# Shaping a nanobody against MazF

The target was the mRNA interferase MazF from Clostridia.

Target sequence: MPAEIPRPGDIYRVSLEGTGHILRGPHYAVVVSDEPFNYLSTVVIVPLSTGARPATFRPELTFHGKVTRALPDQIRAVDKRRLKDFQGNVASTSFFMALQASLQDLLALN

Starting nanobody, numbered sequentially along the chain: QVQLQESGGGLVQPGGSLRLSCAASGDISSDMAMGWYRQAPGHQRELVAVKESGVIGAYTESVKGRFTISRDNARKMVYLQMNSLKPEDTAVYYCNADRYIVRYGRVYREDYWGQGTQVTVSS

All structures and outcomes below are a model's predictions, and none was measured.

## CDR2 and its neighbors

The first variant combined E52Y in CDR2 with R103D and Y104G in CDR3. Binder E52 had touched target P59 and hydrogen-bonded to the backbone of target E60, close to its negative charge. Binder Y104 had rested against target H64, which R103 only grazed. Together, the substitutions seemed highly favorable to predicted binding, and this variant became the parent sequence.

The new Y52 lay against target P59, F95 and A98 and hydrogen-bonded to the F95 backbone, while G104 made no lasting contact. Relieving charge repulsion and reaching the target helix probably outweighed the loss of two backbone hydrogen bonds elsewhere, although no substitution was tested alone.

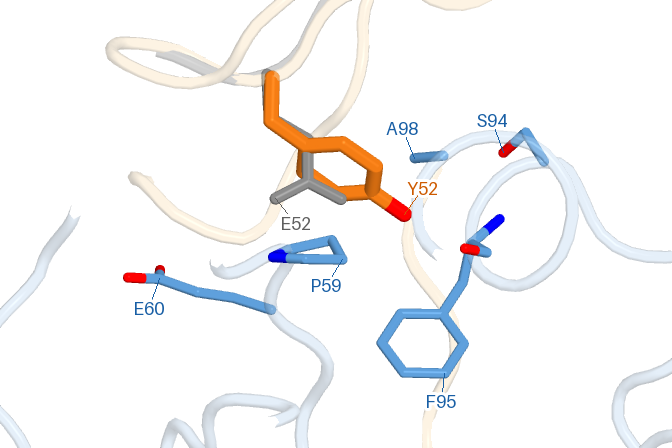
E52Y near target P59, E60, F95 and A98, with the old side chain gray, the new one orange and target residues blue. These views use one predicted model apiece and draw its polar contacts as dashes; only those that persist from model to model count as bonds in the text.

Next came I56V with R99N. Binder I56 had touched target T56 and D105 and shared a backbone hydrogen bond with T56; binder R99 had only brushed target T62. Under these substitutions, the modelled interface became much weaker. V56 kept D105 but lost T56, and binder K64 lost a hydrogen bond to target Q104. Releasing the CDR2 backbone may have been the main cost.

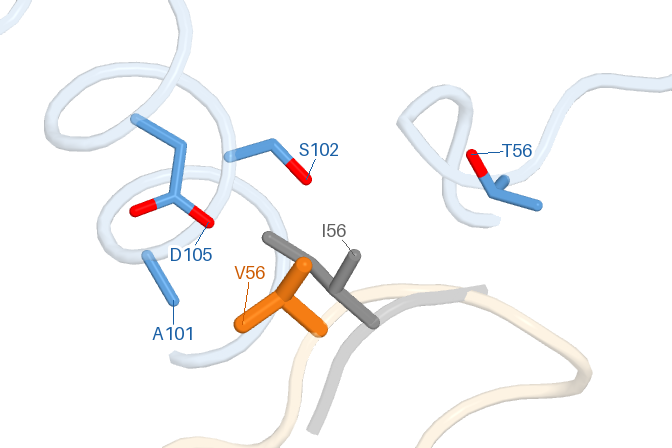
I56V beside target T56, A101 and D105.

Another variant paired D31F in CDR1 with V50I. Binder D31 had contacted target E60, L61 and V67 and hydrogen-bonded to T62, while binder V50 had met target S94. Predicted affinity stood far below that of the parent sequence. F31 lay against target P54 and E60 without the hydrogen bond, and I50 scarcely reached the helix. The larger side chains possibly disturbed how the binder sat.

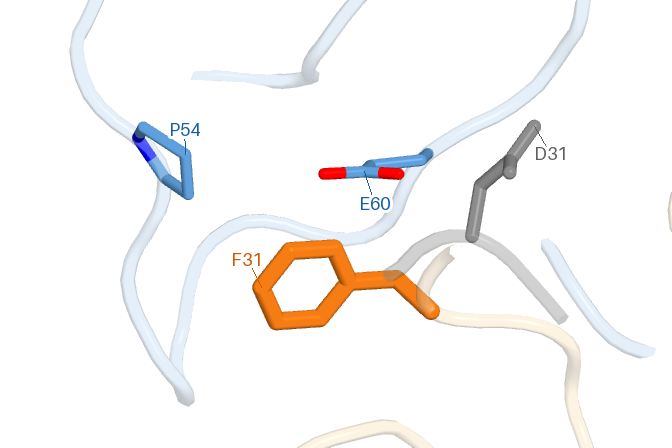
D31F near target P54 and E60, with the old binder laid onto the new pose.

## CDR3 and the rim of the interface

The substitutions D98N and I101N changed an aspartate that had hydrogen-bonded to target S94 and an isoleucine that had leaned on target T62. When evaluated, the pair hurt predicted binding. N101 still touched T62, but N98 lost its bond, and binder L47 and V50 lost their helix contacts. A neutral amide may have been a poorer partner for the serine hydroxyl than a carboxylate.

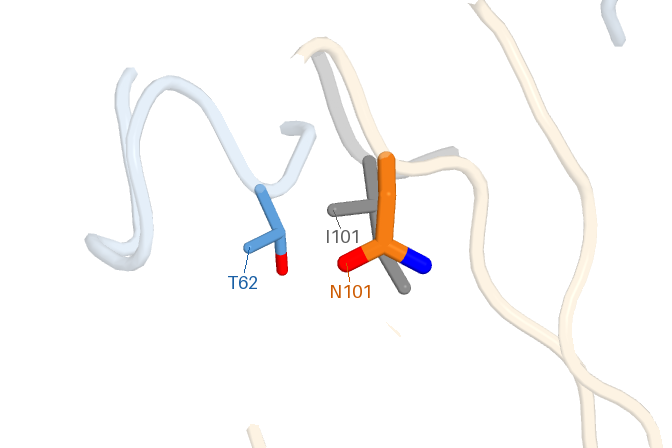
I101N beside target T62.

I101V was then combined with V102I. Binder I101 had touched target T62; binder V102 had nestled against target I11, F63 and Q87, with backbone hydrogen bonds to T62 and H64. The pair seemed inconsequential for predicted binding and was not kept. I102 added target L61, and the existing contacts persisted, suggesting that either branched, nonpolar residue could support this backbone pairing.

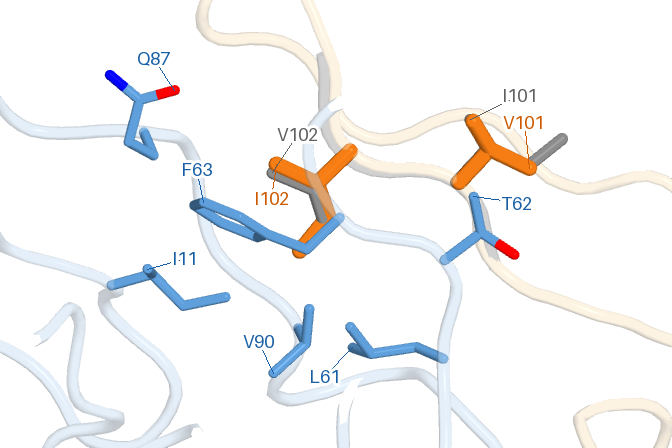
V102I and I101V among target I11, L61, T62, F63 and Q87.

The next variant carried D31H and G105N. Binder D31 had sat against target E60, L61, T62 and V67, whereas binder G105 had hardly reached target Q87 and G88. The computed interface became stronger, and both substitutions entered the parent sequence. H31 hydrogen-bonded to target E60, as did N105 to target Q87, and binder Y52 also gained contact with E60. Removing another acid near that glutamate and adding a polar contact could each have contributed.

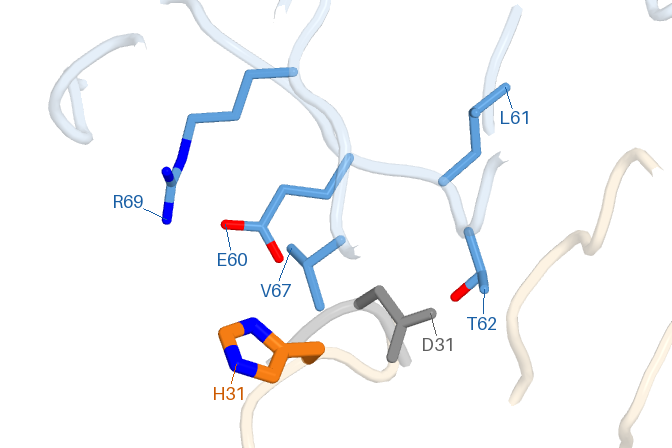
D31H near target E60, L61, T62 and V67.

D98E and N105K followed, replacing residues that had hydrogen-bonded to target S94 and Q87, respectively. Expected affinity stood above that of the parent sequence, so both were carried forward. E98 preserved the bond to S94, while K105 lay along Q87 and formed a salt bridge with target D85. Binder Y52 gained a hydrogen bond to S94 and lost one to the target E60 backbone. The new charge pair was a plausible source of the gain, as was this rearrangement.

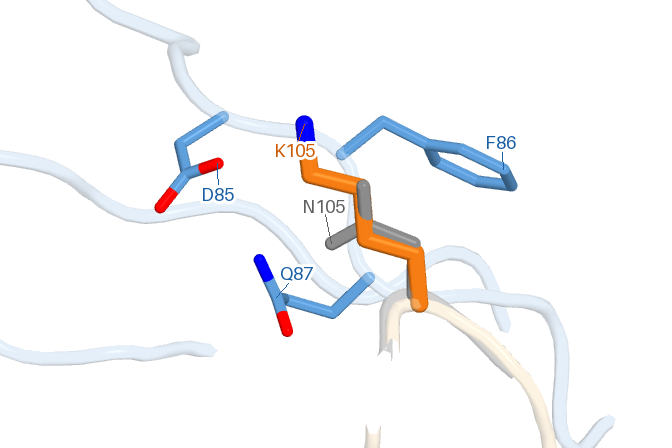
N105K beside target D85, F86 and Q87.

## Side chains along CDR2 and CDR3

Y52H was tried with I56R. Binder Y52 had contacted target E60, S94, F95 and A98, and binder I56 had spanned target T56, A101 and D105. In the model, the pair hurt binding severely. H52 still touched F95 and A98 but made neither of tyrosine's hydrogen bonds. R56 formed a salt bridge with D105 yet lost the backbone bond to T56. The added charge pair apparently could not repay those losses.

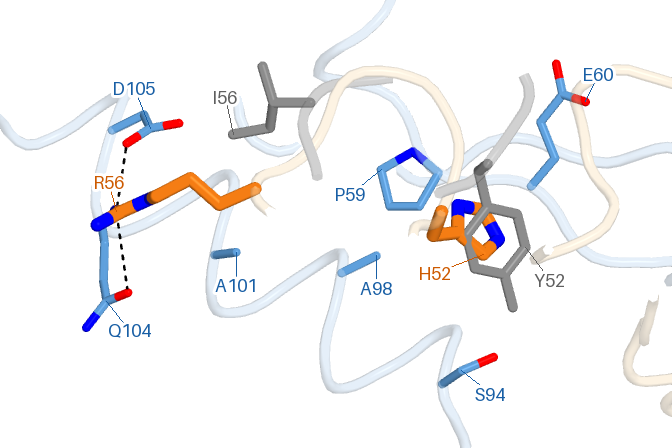
Y52H and I56R near target E60, S94, A98 and D105.

G54Q, V55L and V102F were introduced together. Binder G54 had skimmed target A55 and T56, binder V55 had touched target T56 and P59, and binder V102 had lain against target F63 while pairing with the adjacent backbone. The combination seemed highly unfavorable to predicted binding. The model found no reliable placement for the binder. All three residues grew, so crowding was possible, but no contacts could confirm it.

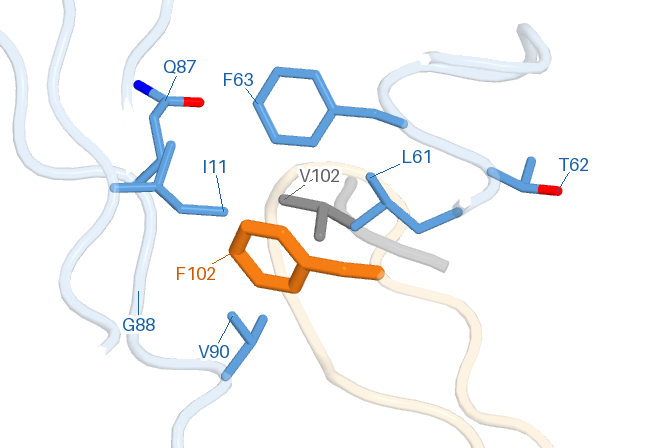
V102F among target I11, L61, F63, Q87 and V90.

V55D and V102N made the same two valines polar, one having faced target T56 and P59 and the other target F63. The predicted interface became much weaker. Again the binder's position was uncertain. Both sites offered nonpolar surface, which would probably compensate poorly for stripping water from an acid or an amide.

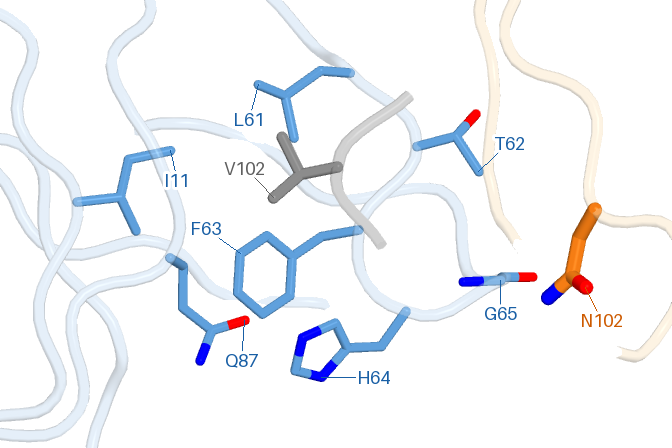
V102N near target L61, T62, F63 and H64, with the variant laid onto the earlier design's pose.

## Around the target strand at E60 and T62

H31S was paired with R99T. Binder H31 had hydrogen-bonded to target E60 and touched V67, while binder R99 had made only glancing contact with target T62. Computed affinity stood below that of the parent sequence. S31 barely reached E60, and T99 remained marginal. Serine was probably too short to do histidine's work.

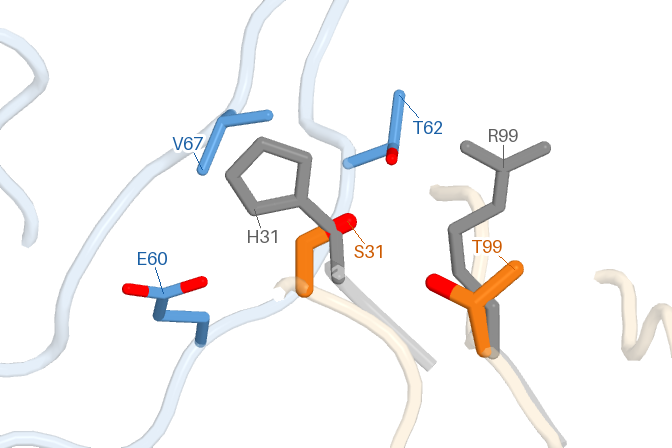
H31S and R99T near target E60, T62 and V67.

Y100W and D103Q came next. Binder Y100 had paired with the backbone of target T62 and rested on T93 and S94; binder D103 had grazed target H64 and G65. The substitutions neither clearly helped nor hurt predicted binding, and the parent sequence was retained. W100 kept the backbone pairing and hydrogen-bonded to S94, and Q103 bonded to the G65 backbone, but binder I101 lost contact with T62. Gains and losses may have cancelled.

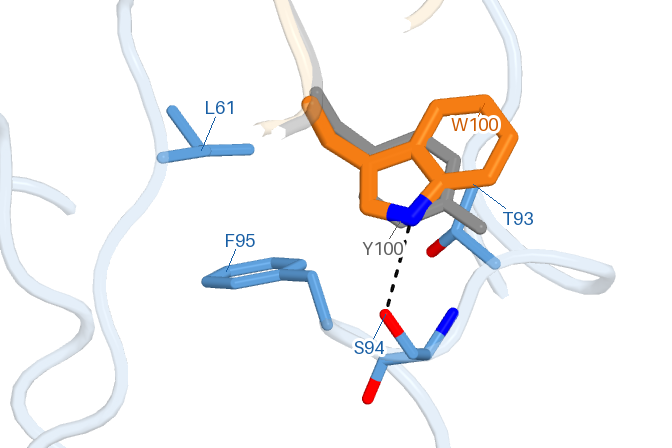
Y100W beside target L61, T93, S94 and F95.

Another variant combined Y52E with R106F. Binder Y52 had hydrogen-bonded to target S94 and the F95 backbone, whereas binder R106 had only brushed target Q87. Placed in the parent sequence, the pair seemed unfavorable to modelled binding. E52 left the helix and again sat near the like charge of target E60. F106 stayed peripheral, but neighboring K105 lost its salt bridge. This supported a preference for tyrosine at position 52, though R106F may have shared the cost.

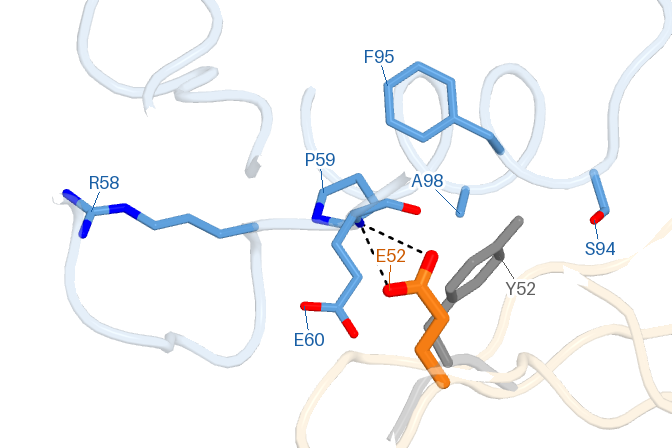
Y52E near target P59, E60, S94, F95 and A98.

H31K, E98L and R99N were then tested together. Binder H31 and E98 had hydrogen-bonded to target E60 and S94, respectively, and binder R99 had skimmed target T62. The interface was predicted to become much weaker, and no dependable binding geometry emerged. Leucine's inability to accept a side-chain hydrogen bond offered one explanation. However, both variants containing R99N fared badly, so that arginine may have mattered despite its scant contact.

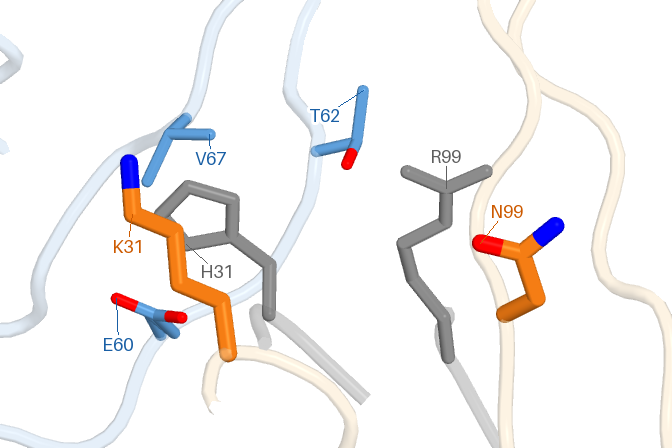
H31K and R99N near target E60, T62 and V67, with the variant laid onto the earlier design's pose.

## The target loops at T56 and H64

I56E was combined with D103I. Binder I56 had contacted target T56, A101 and D105, and binder D103 had lain just within reach of target H64 and G65. Expected affinity stood about level with that of the parent sequence, and neither substitution was kept. E56 lost the packing but retained the backbone hydrogen bond to T56, while I103 barely engaged the target. Since the valine and arginine variants had both lost that bond, it appeared more important than the packing at position 56.

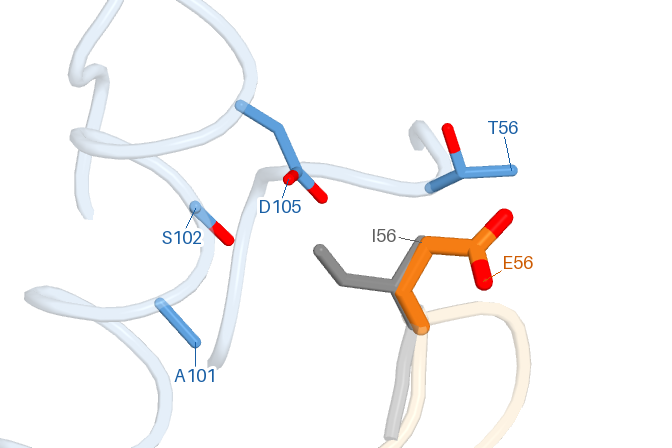
I56E beside target T56, A101 and D105.

G54E and D103F replaced two lightly engaged residues, the glycine near target A55 and T56 and the aspartate near target H64 and G65. The pair greatly hurt computed binding. E54 found no stable partner, F103 only grazed H64, and the binder shifted, with its H31 leaving target V67 and the E60 hydrogen bond for the backbone of target A55 and T56. Local contacts did not explain the shift, although CDR2 may have needed glycine's backbone freedom.

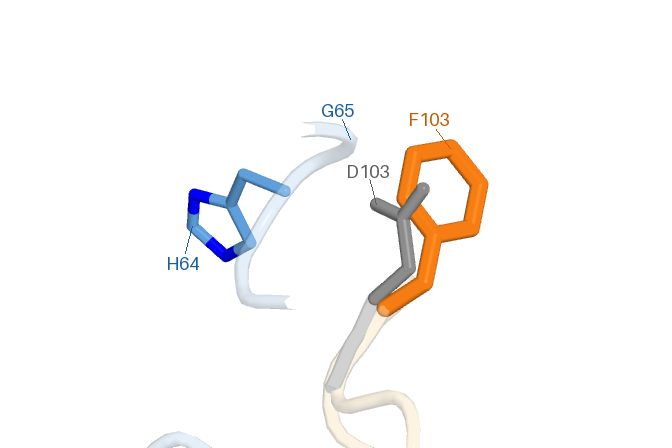
D103F beside target H64 and G65.

## The interface as a whole

The best design was the parent sequence established by D98E and N105K. It carried D31H, E52Y, D98E, R103D, Y104G and G105K relative to the start and was predicted to bind far better, with a confidently modelled interface.

Final sequence: QVQLQESGGGLVQPGGSLRLSCAASGDISSHMAMGWYRQAPGHQRELVAVKYSGVIGAYTESVKGRFTISRDNARKMVYLQMNSLKPEDTAVYYCNAERYIVDGKRVYREDYWGQGTQVTVSS

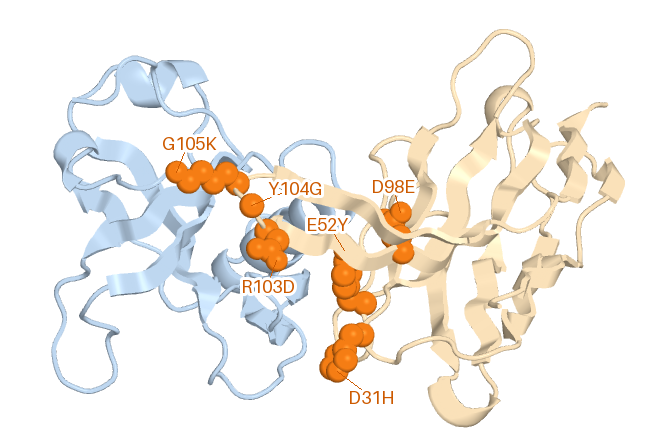
The final complex, with the target pale blue, the binder pale orange and side chains that differ from the start as orange spheres.

The predictions favored a binder held by backbone hydrogen bonds, from its positions 100 and 102 to target T62 and H64 and from its position 56 to target T56. An aromatic residue suited binder position 100, and valine or isoleucine suited 101 and 102. Against the target helix around S94, they favored tyrosine at binder position 52 and an acid at 98, supported by the binder's nonpolar L47, V50 and A58. Histidine at 31 complemented target E60, and lysine at 105 complemented target D85.

The predictions disfavored variants that placed acids near target E60, lost the backbone bond to target T56, replaced binder G54, or put bulkier or polar residues at both binder V55 and V102. Because substitutions always came in groups, each preference remained an inference.